Fitting a nanobody to a glyoxalase-like protein

How does a binder grip a surface where acidic side chains lie among aromatic rings? The rings favor burial, while the charges need polar partners in exchange for the water they give up. That is the problem posed by this site on a glyoxalase-like domain-containing protein from Gammaproteobacteria. Every structure and binding outcome here is computed, not measured.

The target sequence is: MERFPDIEIYLAVADVDAITQWLRQALDDNTLTLNRAGKGIWRGRTTDAERSIGIMLVERAADGYASLWFDCDATPWLRDADCARDAARELGCEARCSLGGWQPGDDPDRFWQVTPDGRESTIEWPDSGR

The starting nanobody is: QVQLQESGGGLVAAGGSLRLSCAASGNTDNLYIFGWYRQAPGKERELVASIVYGVITNYADSVKGRFTISRDNAKNTVYLAMASLKPEDTAVYYCAASSFGRIRLARGGEGSYSYWGQGTQVTVSS

In silico complex, binder last:
Amino acid sequence: MERFPDIEIYLAVADVDAITQWLRQALDDNTLTLNRAGKGIWRGRTTDAERSIGIMLVERAADGYASLWFDCDATPWLRDADCARDAARELGCEARCSLGGWQPGDDPDRFWQVTPDGRESTIEWPDSGR
Amino acid sequence: QVQLQESGGGLVAAGGSLRLSCAASGNTDNLYIFGWYRQAPGKERELVASIVYGVITNYADSVKGRFTISRDNAKNTVYLAMASLKPEDTAVYYCAASSFGRIRLARGGEGSYSYWGQGTQVTVSS
């Protein structure tokens, strides 16, 4: 499977401090911080200039779920699902991600769900504004 | 509960410029993504540009370097600045939006957007 150019996952709980602590370990950057960049929006960037990873956390991005986005392919995760598995295990909360779906014709409502106990399945998660 | 209104279309000579506007009204809290689509006669509607959280942008290859999407949060308005226009840019341009925060899927198909405007015609003469 080819490495994704970026990583985007959703988290049932937006615990900024817990997420920051997890990311310090996962991205090997003990100085990483997430700083408020707007209402419910947090941004950070790793300090390694050769492998700079931009991070955005939005606390209530969809149906009360937070979104967590990494802007490049330099993360330790090959695909979104790899990140979602780690997040679910390390944060102890449900995680979701798209099944790839950024091409025309892809189903934008199908997501991969990872439960805190490691169960995985495809779910339907439509835009509730529809 | 969200209405989108495009404006700024019209007739322009090749090489010219236009600036499209999309004004959002209604329950506009948490409108996280906006996209501009276009549809030429006999063609499928295609994504031209998208903007997520007001800062993350994406463009179709055919418009890169010529078009710029931007958002004015104070006015709930999204813009598409179009320069170096070509006859092939002739189309009806549609504004689209969603309150489902997604960066990757904002570059995907039309199903990523819940709200759509009525469209504004852009005609580029040779």

Numbering runs sequentially along each chain, with no antibody scheme. Each variant is made from the best design so far, called the parent sequence, and compared with it.

What does G111H do in the binder's third loop, CDR3, where Gly111 only grazes the target's Pro108 and Arg130? Predicted binding is weaker, and glycine stays. The histidine rests against Pro108 and makes a backbone hydrogen bond to Arg130, so the contacts do not explain the loss.

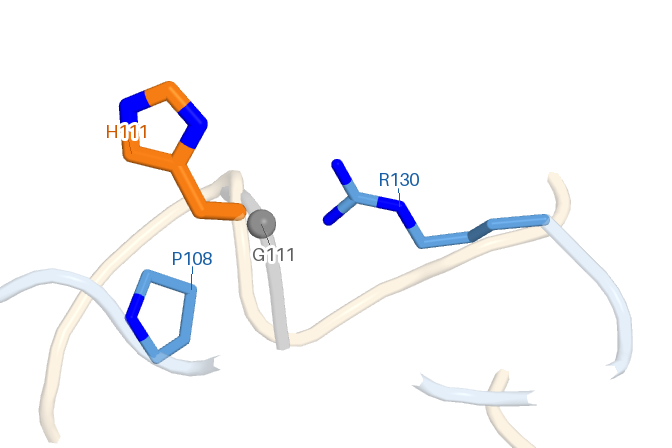
G111H is shown with the old residue in gray, the new side chain in orange, and target Pro108 and Arg130 in blue. Throughout, dashed lines are the polar contacts of just the one model drawn; the description keeps to bonds found in a majority of the models.

How does G101Y/L105S/R107H/G111F fare? In CDR3, the Gly101 backbone hydrogen-bonds to target Tyr10 and Ala61, Leu105 lies against target Trp102 and Pro108, Arg107 pairs with target Asp6, and Gly111 is peripheral. The variant scores far below the parent sequence and is dropped. It has no reliable docked arrangement, perhaps partly because tyrosine cannot fit where glycine approaches so closely.

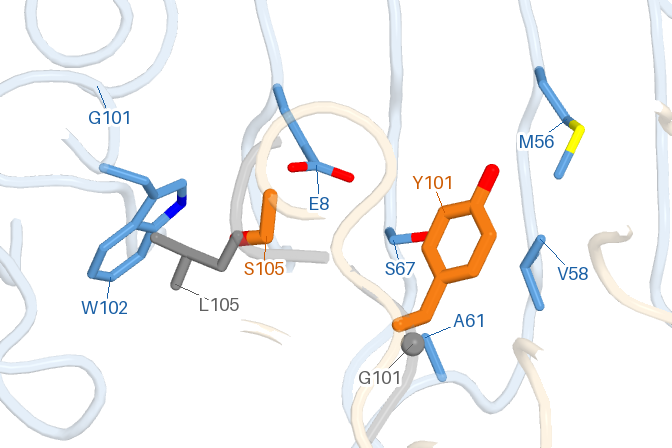
G101Y and L105S appear with target Glu8, Met56, Ala61 and Trp102.

What about Y32N/I56V/S99N/F100M, spread over all three loops? Tyr32 in CDR1 contacts target Arg60 and Ala61, and Ile56 in CDR2 meets target Met56 and Trp69. In CDR3, Ser99 makes little contact, while Phe100 sits in a patch including target Tyr10, Ala62, Phe111 and Trp125. Computed binding goes up, and this becomes the parent sequence.

Asn32 hydrogen-bonds to the target's Ala61 backbone and Asn99 to its Ser128, while the backbones of Asn99 and Met100 bond to its Asp127. Val56 and Met100 preserve much of the nonpolar contact. The added hydrogen bonds plausibly help, though no single replacement can take the credit.

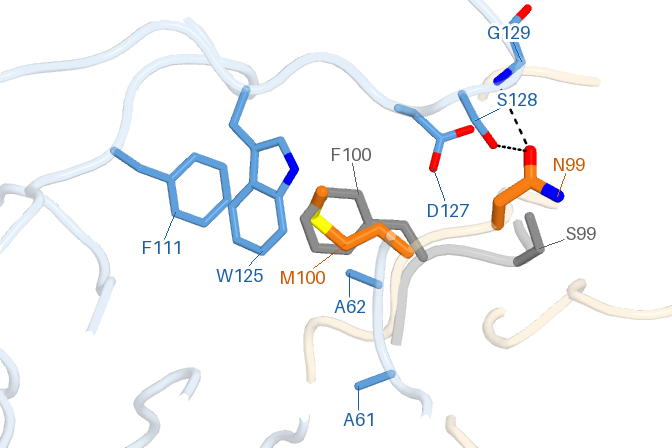
F100M and S99N appear with target Ala62, Phe111, Trp125, Asp127 and Ser128.

What follows from N30M/V56P/S98A/I103T? Binder Asn30 has no steady partner, and binder Ser98 brushes target Asp127. Val56 and Ile103 both touch target Trp69, and the Ile103 backbone bonds to target Glu8. Predicted binding is much weaker, so the parent sequence stands. No dependable complex emerges; proline may distort CDR2, or threonine may be too polar beside the tryptophan.

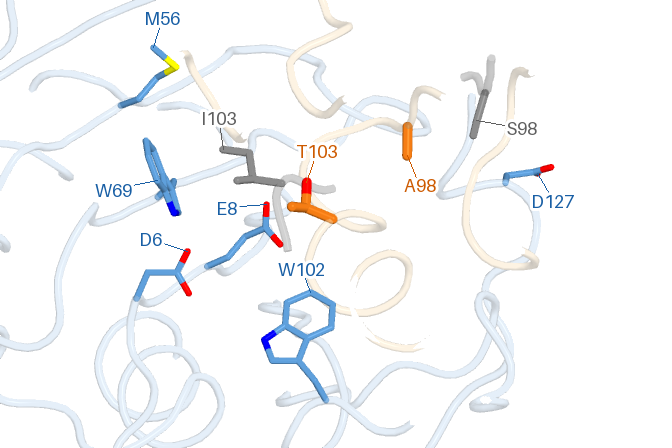
I103T and S98A appear with target Glu8, Met56, Trp69 and Asp127.

Where does N58Y/M100F/I103V/G108P lead? Asn58 has no regular contact, Met100 occupies the aromatic patch, Ile103 meets target Glu8 and Trp69, and Gly108 skims target Trp102. Computed binding goes down sharply, and the set is discarded. The binder's placement becomes uncertain. Phenylalanine was accommodated at position 100 before, which casts some suspicion on the other changes, such as the rigid proline.

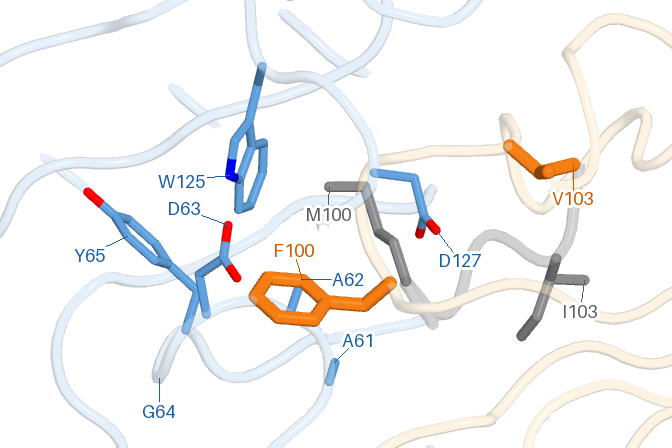
M100F and I103V are laid onto the earlier design's pose, with target Ala62, Tyr65, Trp125 and Asp127.

What does Y53N do alone? Tyr53 in CDR2 lies across target Met56, Val58 and Ala61 and hydrogen-bonds to target Ser67. The replacement is predicted to weaken binding greatly and is not kept. No trustworthy pose remains, probably because asparagine lacks both the ring's broad surface and the reach of its hydroxyl.

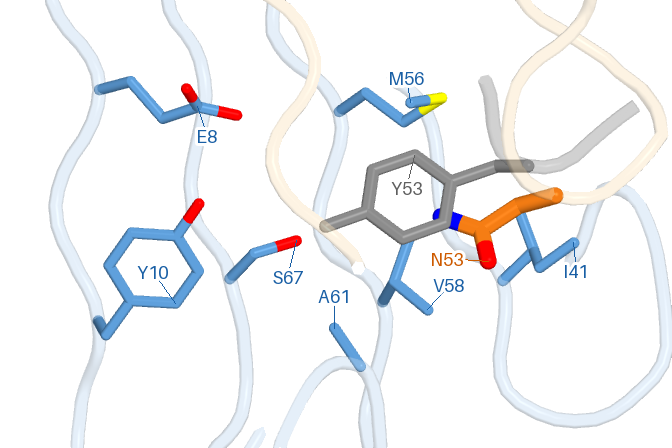
Y53N appears with target Met56, Val58, Ala61 and Ser67.

How does L105I/Y115R compare? Leu105 touches target Trp102 and Pro108, while Tyr115, at the end of CDR3, leans on target Gly129. The pair scores far below the parent sequence and is set aside. Ile105 retains only Trp102, Arg115 hardly reaches target Asp127, and binder Met100 and Ser114 lose their hydrogen bonds to that aspartate. Either replacement could be unsettling the loop.

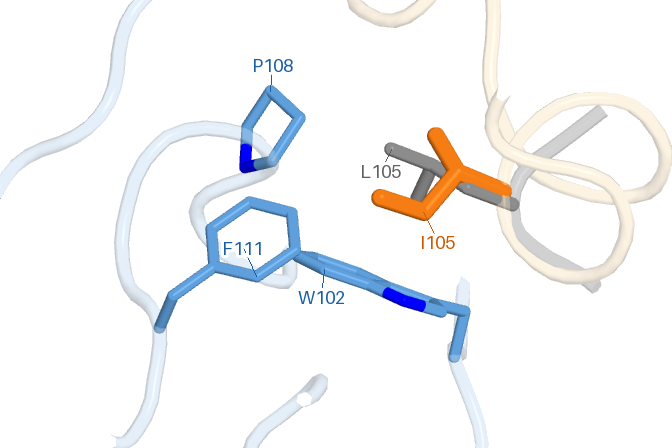
L105I appears with target Trp102, Pro108 and Phe111.

And L105I by itself, changing only the leucine beside target Trp102 and Pro108? Predicted binding is again much weaker, so leucine stays. Ile105 now contacts target Glu8 and Trp69, while binder Gly101 loses its backbone bond to target Ala61 and Arg104 leaves target Phe4. Isoleucine branches next to the backbone, which may force the loop into a different shape.

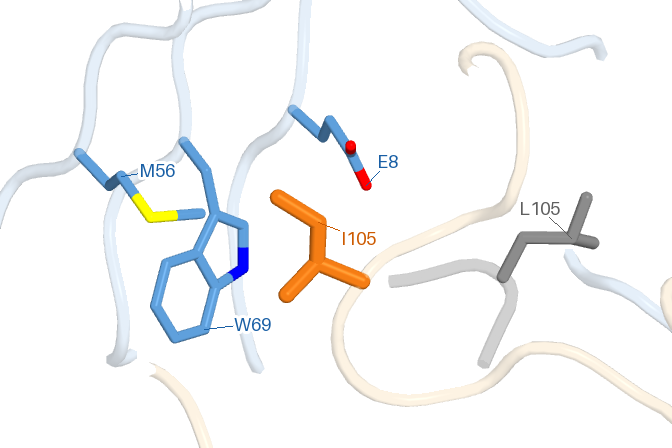
L105I appears with target Glu8, Met56 and Trp69, the old binder laid onto the new pose.

What happens with Y53V/R102T/G108Q/S112E? Tyr53 covers the patch around target Val58. Arg102 in CDR3 forms a salt bridge with target Asp109 and contacts target Pro108 and Phe111, while Gly108 and Ser112 make glancing contact. These replacements are predicted to diminish binding severely and are dropped. The complex is too uncertain to interpret, though losing Tyr53 was already costly alone.

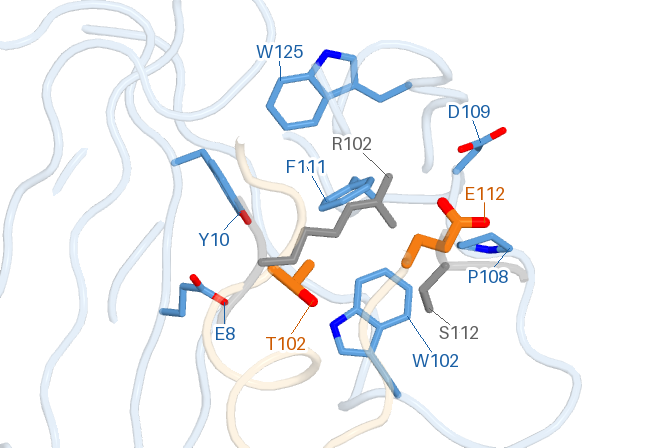
R102T and S112E appear with target Trp102, Pro108, Asp109 and Phe111.

What is the effect of N30Y/R102W/R104N/Y113Q? Asn30 and Tyr113 have little or no contact, and Arg102 pairs with target Asp109. Arg104, also in CDR3, forms salt bridges with target Asp6 and Asp80 and lies against target Phe4 and Trp102. Computed binding goes down steeply, leaving the parent sequence unchanged. No convincing pose is found; removing two positive charges that face acidic residues is a plausible cause.

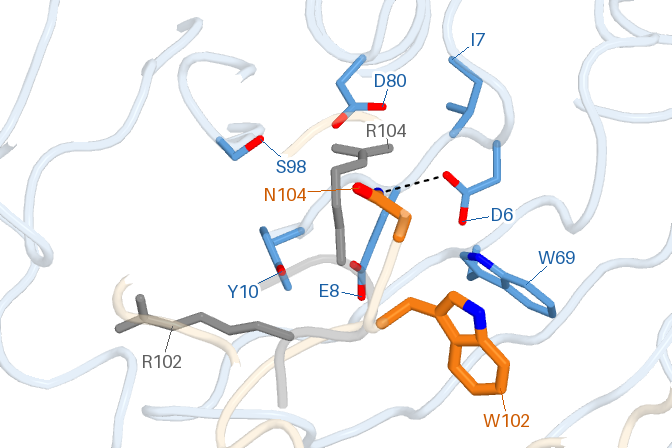
R104N and R102W appear with target Asp6, Glu8, Tyr10 and Asp80.

How does M100K behave, given that Met100 nestles against target Ala62, Phe111 and Trp125? It scores far below the parent sequence, and methionine is retained. Lys100 forms a salt bridge with target Asp109 in place of those contacts, and hydrogen bonds from binder Tyr53 and Asn99 disappear. A charge pair apparently cannot repay the loss of nonpolar burial here.

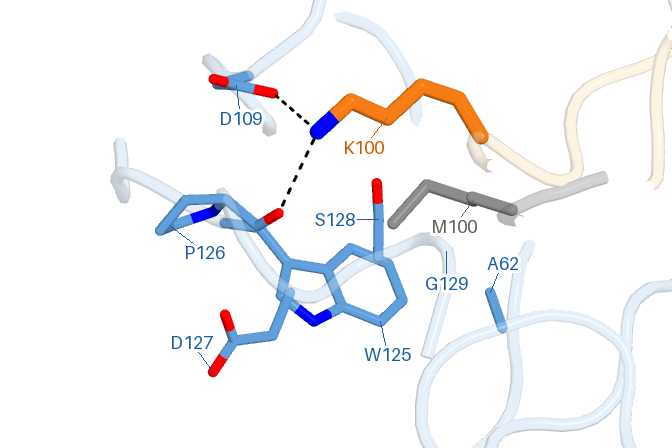
M100K appears with target Ala62, Asp109, Trp125 and Asp127.

What does R104S do to the position that bridges target Asp6 and Asp80? Predicted binding is far weaker, so arginine stays. Ser104 hydrogen-bonds to target Glu8, but both salt bridges vanish and the binder shifts. Being short and neutral, serine seems unable to serve this acidic pocket.

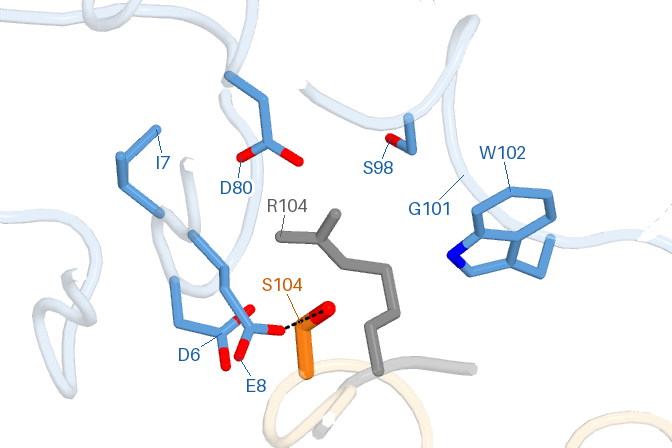
R104S appears with target Asp6, Glu8, Asp80 and Trp102.

What about R104Y/Y113F? Arg104 touches target Phe4 and Trp102 as well as the aspartates, while Tyr113 just brushes target Arg130. The pair is predicted to weaken binding greatly and is rejected. Tyr104 keeps only Trp102, Phe113 has no lasting contact, and the pose moves. Together with the serine result, this suggests that position 104 needs charge as well as size.

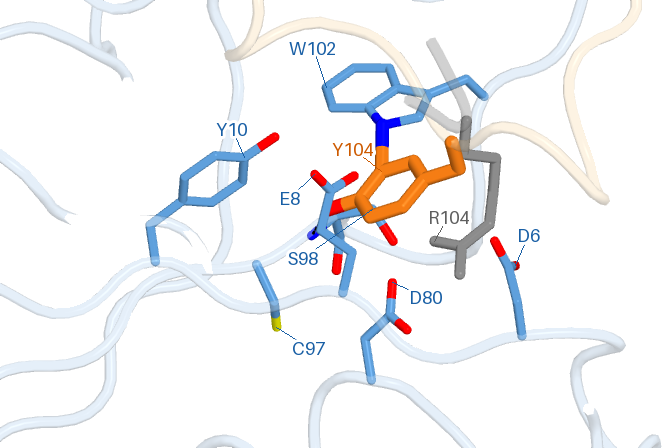
R104Y appears with target Asp6, Asp80, Ser98 and Trp102.

What comes of L105G, which removes the side chain lying on target Trp102 and Pro108? It is predicted to boost binding and joins the parent sequence. Gly105 scarcely contacts Trp102, but binder Arg102 now settles against that ring, giving up its salt bridge to target Asp109. The Arg104 backbone bond to target Glu8 is also absent in this model. Glycine may give the loop room and flexibility that isoleucine denies it.

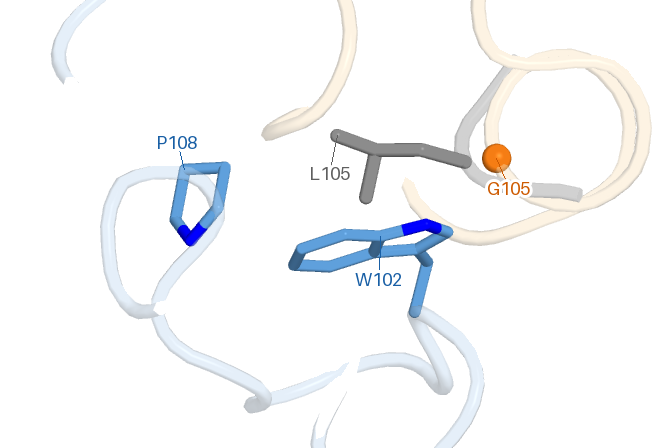
L105G appears with target Trp102 and Pro108.

How does I33T/N58Y fare, when neither Ile33 in CDR1 nor Asn58 in CDR2 steadily touches the target? Predicted binding is stronger, and both replacements are carried forward. Neither new residue makes steady contact, and binder Ser98 loses a hydrogen bond to target Asp127, so the contacts leave this gain unexplained.

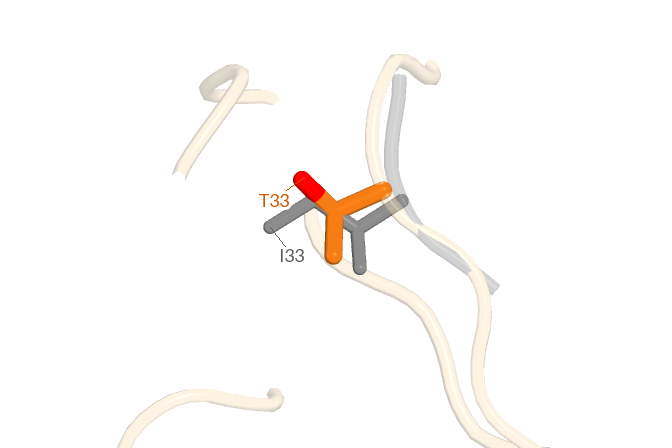
I33T is shown with no target residue close enough to draw.

What results from R102V/R104W/G105H/G111V? Arg102 rests on target Trp102, Arg104 holds target Asp6 and Asp80, and both glycines touch the target only lightly. Computed binding goes down a long way, and the parent sequence is kept. The binder cannot be placed reliably. That fits the earlier losses at position 104, though the other replacements may contribute.

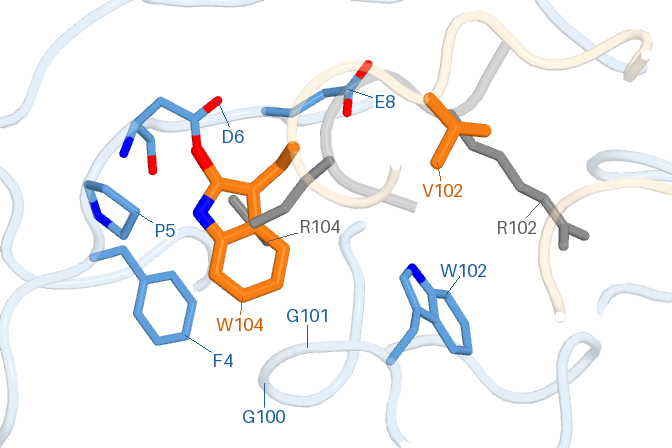
R104W and R102V appear with target Phe4, Asp6, Glu8 and Trp102.

The best design overall carries Y32N/I33T/I56V/N58Y/S99N/F100M/L105G. Its interface is modelled with confidence, and its predicted binding is far stronger than that of the starting nanobody.

Its sequence is: QVQLQESGGGLVAAGGSLRLSCAASGNTDNLNTFGWYRQAPGKERELVASIVYGVVTYYADSVKGRFTISRDNAKNTVYLAMASLKPEDTAVYYCAASNMGRIRGARGGEGSYSYWGQGTQVTVSS

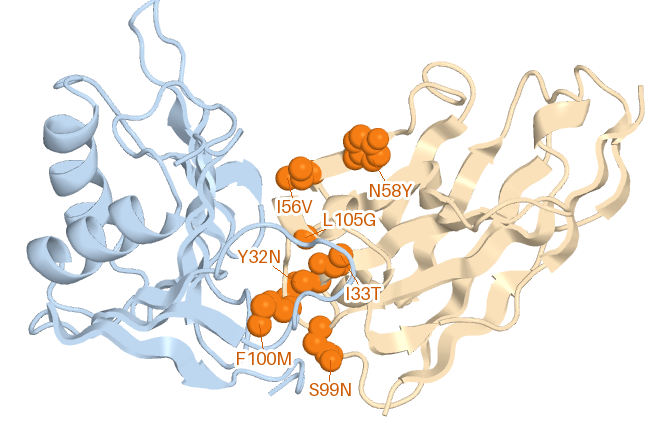
The whole final complex shows the target in pale blue, the binder in pale orange, and side chains that differ from the start as orange spheres.

For this target, the predictions favor a binder with three anchors. Arg104 supplies a long, positive side chain to target Asp6 and Asp80. Tyr53 lays a ring over target Met56 and Val58 and bonds to target Ser67. A nonpolar residue at position 100, here methionine, fills the patch of target Tyr10, Ala62, Phe111 and Trp125.

Around these, the favored design has aliphatic residues at binder positions 56 and 103 against target Trp69, and asparagines at 32 and 99 bonding to the target's Arg60 and Ala61 backbone and its Asp127, respectively. Binder Gly101 allows close backbone pairing. These preferences are less certain because none is tested alone.

At binder position 105, the predictions prefer glycine to leucine and strongly disfavor isoleucine. They also argue against neutralizing position 104, shrinking position 53 or putting lysine at position 100, even when the new residue finds a hydrogen bond or salt bridge of its own.